Student: The target is the EH domain of UBA domain-containing protein 8 from Schizosaccharomyces pombe.

Target sequence: ERSEYEKEFRENLRGHEDSARPGCMPSSIAKPILLKSSLHYAVLAQIWNLADSAHVGYLEMYQYVIARHLVAICKQYNLIHLPRSLPADVIESAKSE

Starting minibinder: MSELKTELKILELAIKAQMKLYRRLTKEGDPNEVFEEAEENGETIEEVAEELKEKLRQAIKARRKLKRKIKEAA

Co-folded model of the target and the binder:
């Protein structure tokens, strides 16, 4: 659920914020969280690339929500290959809802 | 759009991507860049293709169930 992922983001970011990038979760915090899903490493790499589409090494809250939703979907549907990019309407849905 | 409709869209895109990968692995002979590391993991391309085929069947079945869930929720 979106609200649960947003709570995770805020809680895991507490005390670890980079002052140069406030409100952003660095990969050093985010990637271990995604690894706990037990998804295959190759799938997790694809999920990360979809969430961090600008390849900057950190996630804003909406990107973290996207990553967590992708993890849940991949586990629920046993997916092993994802598209190279997400359509804009999917990304906008994560930002507004 | 509901969370379920967004979930369906992602599932449909993933199925399409997995079908394209399967065709490349079995008919065109082009290794997919995601699975070009299969040799490093001790898997043959044929083994990856068979796993992908089974996962495609499961995903397509799940898509039908999700579409029904969305229709019943509407």
């Amino acid at each position: 659920e979106r609200s649960e992922y947003e709570k995770e983001f805020r809680e895991n970011l507490r005390g670890h914020e980079d002052s140069a990038r406030p409100g952003c979760m660095p990969s050093s915090i985010a990637k271990p969280i995604l690894l706990k899903s037990s998804l295959h490493y190759a799938v997790l790499a694809q999920i990360w690339n979809l969430a961090d589409s600008a390849h900057v090494g950190y996630l804003e809250m909406y990107q973290y929500v996207i990553a967590r939703h992708l993890v849940a979907i991949c586990k629920q549907y046993n997916l092993i290959h994802l598209p190279r990019s997400l359509p804009a309407d999917v990304i906008e849905s994560a930002k507004s809802e | 759009m509901s969370e379920l409709k967004t979930e369906l869209k992602i599932l449909e895109l993933a199925i399409k991507a997995q079908m394209k990968l399967y065709r490349r692995l079995t008919k065109e002979g082009d290794p997919n860049e995601v699975f070009e590391e299969a040799e490093e993991n001790g898997e043959t391309i044929e083994e990856v293709a068979e796993e992908l085929k089974e996962k495609l069947r499961q995903a397509i079945k799940a898509r039908r169930k999700l579409k029904r869930k969305i229709k019943e929720a509407a």

Tutor: All structures and binding outcomes here are a model's predictions, not measurements.

Student: How does the binder mutant E7M/Q18Y/N32Q fare?

Tutor: It is a large predicted loss, so the starting design remains the running best. In binder helix 1, E7 lies against target I73 and Y77 and hydrogen-bonds to Y77, while Q18 hydrogen-bonds to the target backbone at I80 and H81. Binder loop residue N32 has no steady contact. Losing those bonds may matter, but the mutant cannot be placed reliably, so its contacts are unknown.

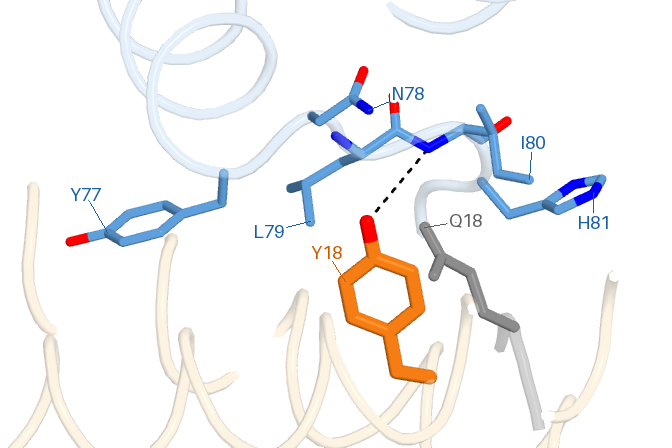
Binder Q18Y, with the old side chain gray, the new one orange and target Y77 through H81 blue. These views use one predicted model apiece and draw its polar contacts as dashes; the description keeps to bonds found in a majority of the models.

Student: What about L13I/V34H?

Tutor: It ranks lower. Binder L13, in helix 1, rests on target P83 and P87, whereas loop residue V34 has no regular partner. Isoleucine branches nearer the backbone and might fit those prolines less well, though the new binding position is uncertain.

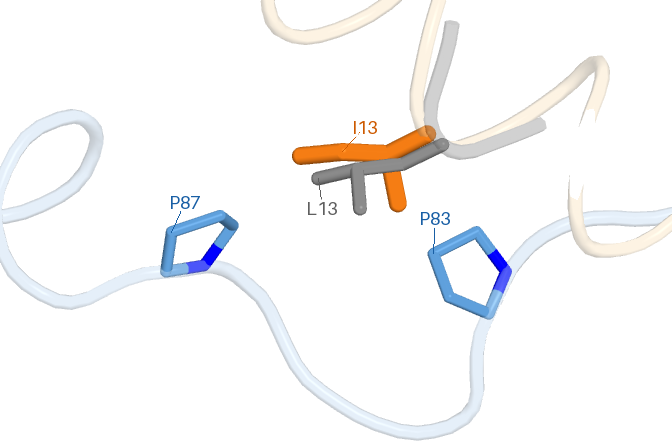
Binder L13I beside target P83 and P87.

Student: And A14N/Q18S/A59F?

Tutor: Predicted affinity is far lower. Binder A14 sits against target L79, which binder A59 grazes from helix 3. Larger residues could crowd that leucine, and serine may be too short for glutamine's backbone bonds. No dependable structure emerges to check either idea.

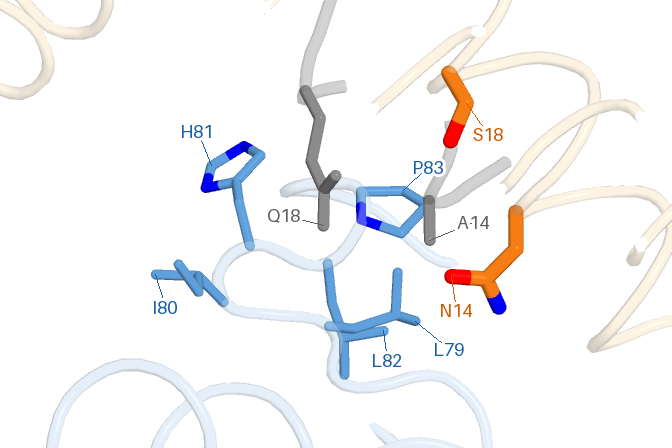
Binder A14N/Q18S with target L79 through P83.

Student: What does L13I/A14Y/Q18E do?

Tutor: It is expected to hurt greatly, and its placement is unclear. Tyrosine may be too bulky where binder A14 meets target L79. Glutamate resembles glutamine in shape but lacks the amide that can donate hydrogen bonds to backbone carbonyls.

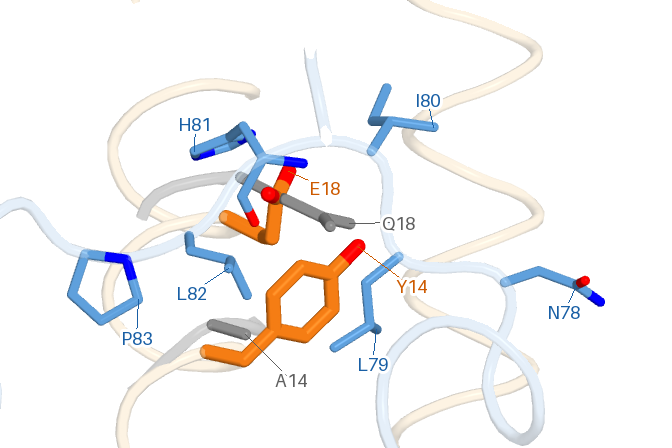
Binder A14Y/Q18E with target N78 through P83.

Student: How about Q18W/K55D?

Tutor: This mutant ranks far lower, with no trustworthy binding position. Both original residues meet one target loop: binder Q18 at I80 and H81, and binder K55, from helix 3, at N78 and I80. Tryptophan may not fit there, and short, charged aspartate probably covers target I80 poorly.

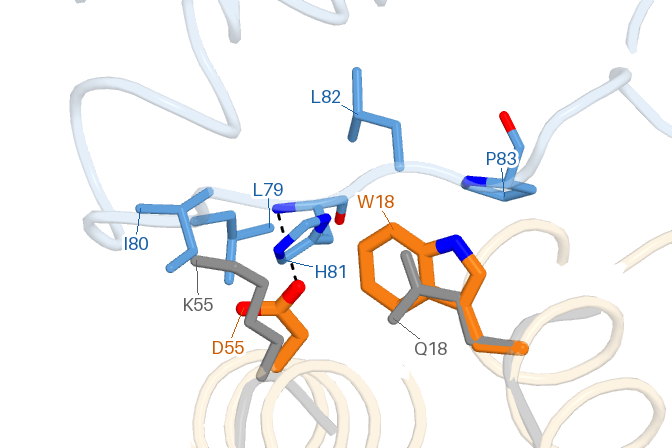
Binder Q18W/K55D near target L79 through P83, with the old binder overlaid on the new pose.

Student: What happens with N32S/K53Y?

Tutor: It is a predicted loss. Neither binder position, in the loop or helix 3, steadily touches the target before or after. Elsewhere, binder K9 and I10 lose their packing against target V90, and binder E3 approaches the like-charged target E97. Some packing is also gained, so an indirect effect is only a possible explanation.

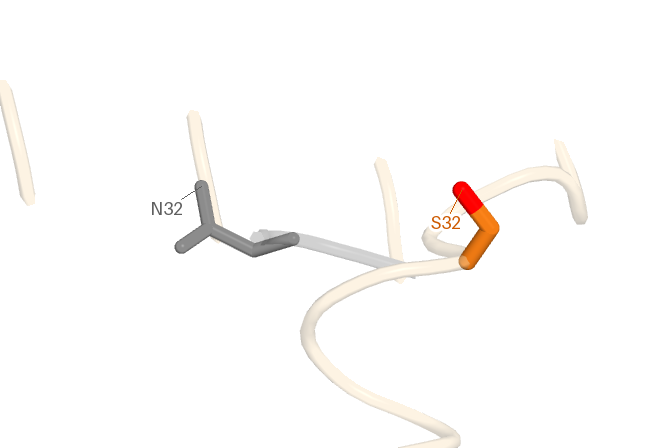
Binder N32S, with the old binder overlaid on the new pose and no target residue close enough to draw.

Student: And T6K/K9R/Q18W?

Tutor: Predicted affinity is much lower, and the complex is poorly defined. Originally, binder T6 hydrogen-bonds to target S93, and binder K9 forms a salt bridge with target D89. Arginine keeps the charge, but the hydrogen bonds from binder T6 and Q18 are at risk.

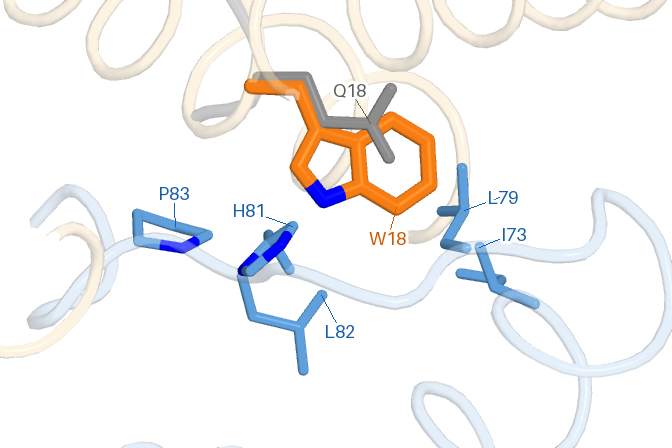
Binder Q18W near target L79, H81 and P83, with the old binder overlaid on the new pose.

Student: Where does K9E/Q18G land?

Tutor: It ranks lower, without a reliable placement. Glutamate could repel target D89, while glycine removes the bonding side chain and tends to loosen helices. Every Q18 replacement so far accompanies a predicted loss, though always alongside other mutations.

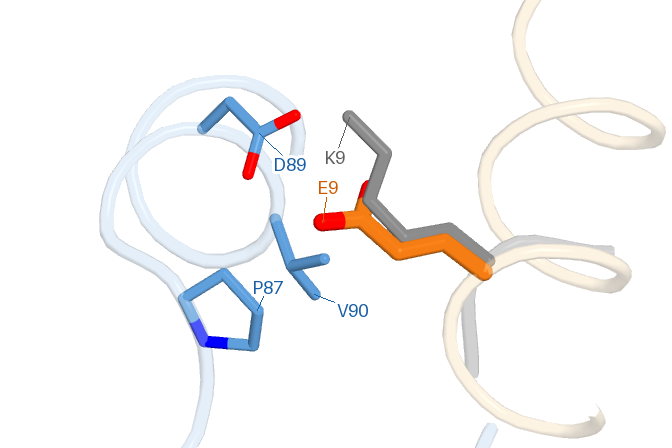
Binder K9E with target P87, D89 and V90.

Student: What about T26V/N32L/I60K?

Tutor: It is expected to hurt. These binder positions, in helix 1, the loop and helix 3, have no lasting target contacts to lose, and the mutant's position is uncertain. The contacts don't explain this result.

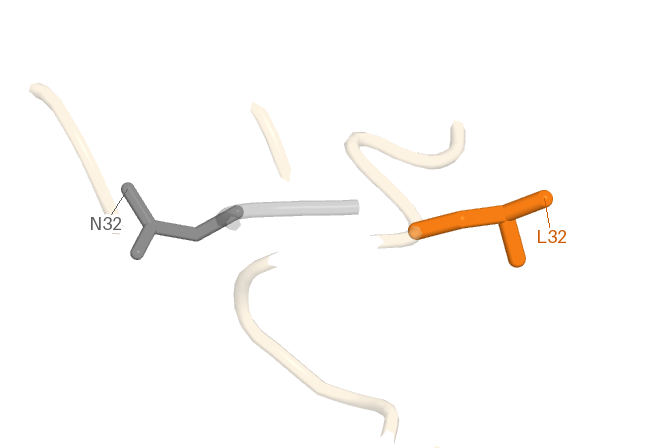
Binder N32L, with the old binder overlaid on the new pose and no target residue within drawing range.

Student: How does M19E/E33P/E37D compare?

Tutor: It gives a slight predicted gain and becomes the running best. In binder helix 2, D37 hydrogen-bonds to target H40, where E37 had no steady partner. The shorter side chain may position its carboxylate better. Binder positions 19 and 33 stay out of contact, though proline could stiffen the loop, so no single mutation earns the credit.

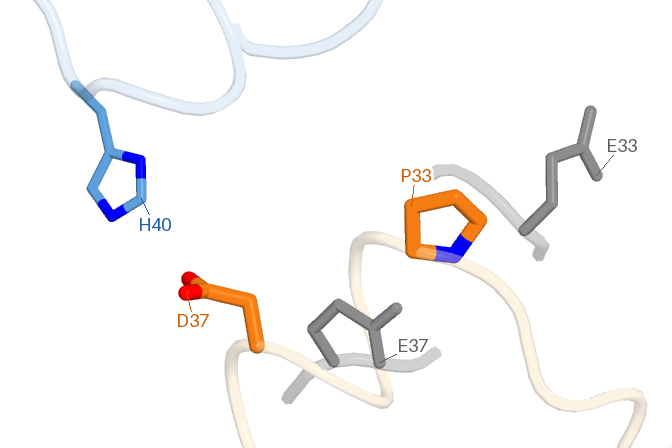
Binder E37D/E33P with target H40.

Student: Building on that, what does E7I/L11W/D37M do?

Tutor: It ranks lower and is set aside. Isoleucine cannot make binder E7's hydrogen bond to target Y77, and methionine is unlikely to keep the one to target H40. Tryptophan may also overfill binder L11's place against target Y77 and L79, although the new arrangement is too uncertain to tell.

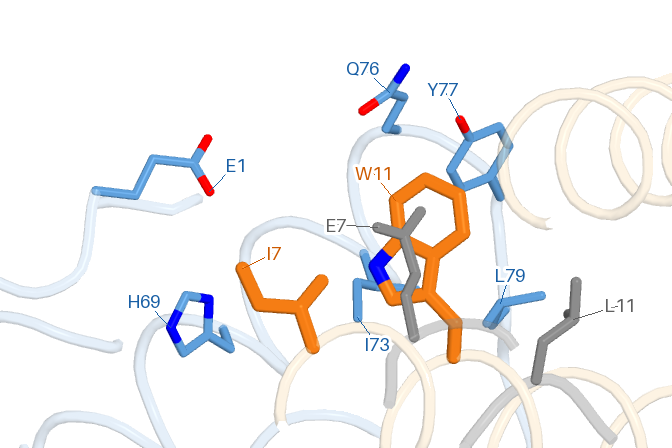
Binder E7I/L11W near target I73, Y77 and L79.

Student: And E28N/P31F/K55L?

Tutor: Predicted affinity is higher, making this the running best. Binder L55 gives up lysine's hydrogen bond to target N78 but still lies against target I80, which binder F35 now also meets. A more hydrophobic surrounding plausibly suits that isoleucine. Binder positions 28 and 31 have no steady contact before or after, but could contribute indirectly.

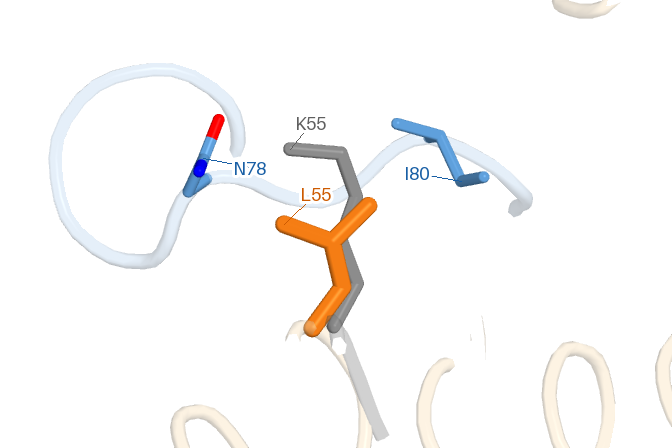
Binder K55L beside target N78 and I80.

Student: What comes of adding N41A/A62S?

Tutor: The pair is expected to help and is carried forward. Binder position 41, in helix 2, stays off the interface, and S62, in helix 3, rests against target Y77 just as alanine did. Alanine at 41 may favor the helix, but the contacts leave the gain unexplained.

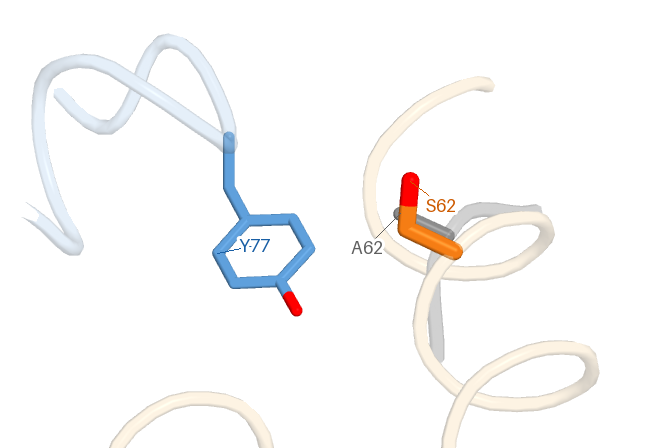
Binder A62S beside target Y77.

Student: How about E7W/I10M/A59W?

Tutor: That brings a large predicted loss, with no clear binding position. Binder I10 normally nestles among target L70, I73 and V90, and flexible methionine may fill that patch less well. The tryptophans could disrupt the bond to target Y77 and crowd target L79.

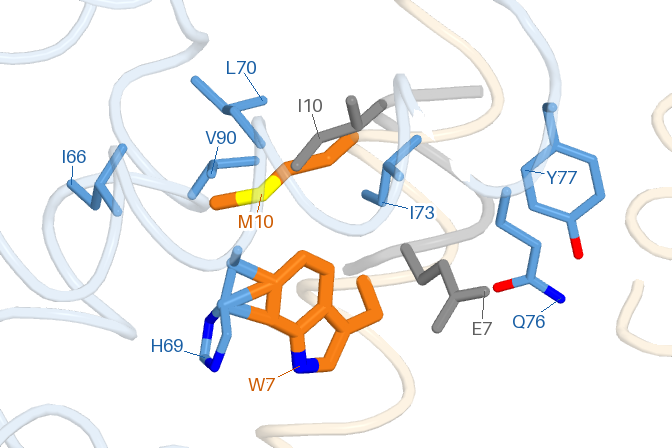
Binder I10M/E7W near target L70, I73, Y77 and V90.

Student: What does E7M/L13W/A17F give?

Tutor: It ranks lower. Binder W13 reaches beyond the two prolines to target L50, L70, L82 and L86, and hydrogen-bonds to the target backbone at S85. Binder F17 adds target P83 to alanine's contacts with H81 and L82. However, the binder shifts: its M7 meets target H69 and I73 but not Y77, its I10 leaves target L70, and its L11 leaves target L79. The added bulk seems to cost more than it gains.

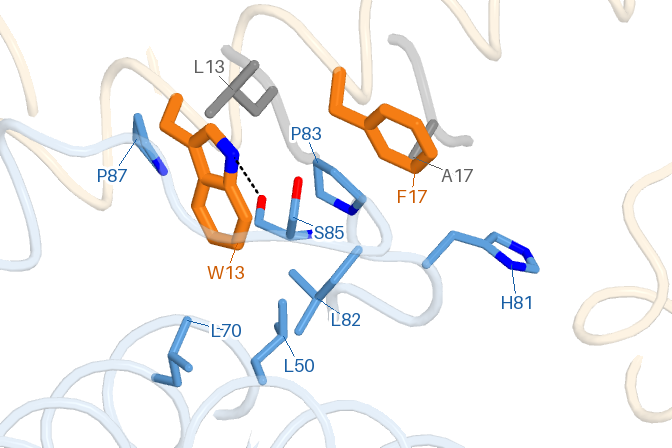
Binder L13W/A17F near target L50, L70, H81, P83 and P87.

Student: And M1N/L66Y?

Tutor: Predicted affinity is far lower. Binder M1 lies against target D89, with a backbone hydrogen bond to target S93, while binder L66, in helix 3, only brushes target Y77. Asparagine may lose packing or tyrosine may crowd Y77, but without a credible structure the cause stays open.

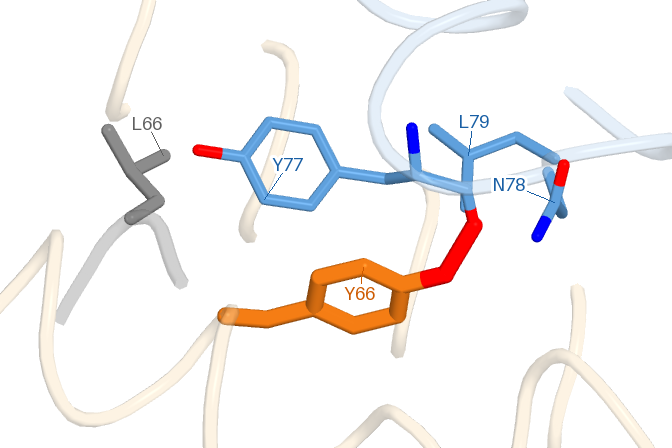
Binder L66Y near target Y77, N78 and L79, with the old binder overlaid on the new pose.

Student: Which design is best overall?

Tutor: The one carrying M19E/E28N/P31F/E33P/E37D/N41A/K55L/A62S. It ranks far higher than the start, and its predicted interface is moderately confident.

Final sequence: MSELKTELKILELAIKAQEKLYRRLTKNGDFNPVFEDAEEAGETIEEVAEELKELLRQAIKSRRKLKRKIKEAA

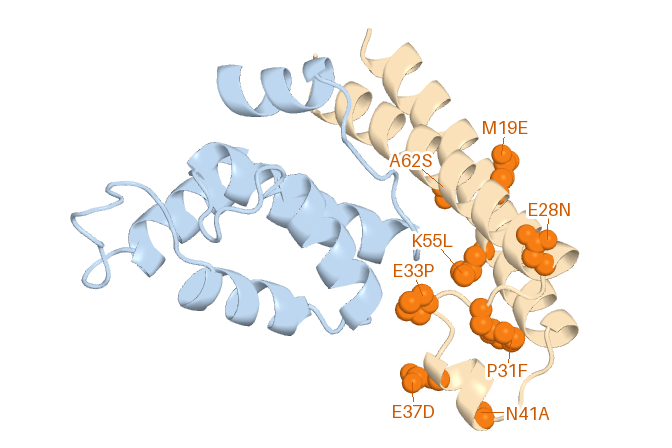
The final complex, with the target pale blue, the binder pale orange and side chains that differ from the start as orange spheres.

Student: What does this target want from a binder?

Tutor: The predictions favor preserving the contact face of binder helix 1. That means aliphatic I10 against target L70, I73 and V90, binder L11 against target Y77 and L79, and binder L13 against the target prolines, with small residues at binder 14 and 17. They also favor polar partners: binder E7 for target Y77, a positive binder K9 for target D89, and binder Q18's amide for the target backbone at I80 and H81.

Around target I80, they favor hydrophobic cover from binder V34, F35, L52 and L55. The bond from binder D37 to target H40 is not a steady feature of the final design, so it looks less important.

The predictions argue against replacing binder Q18 or E7, or adding bulky aromatics at binder 11, 13, 14, 17, 59 or 66. Because every mutant combines several mutations, these preferences for individual positions remain inferences.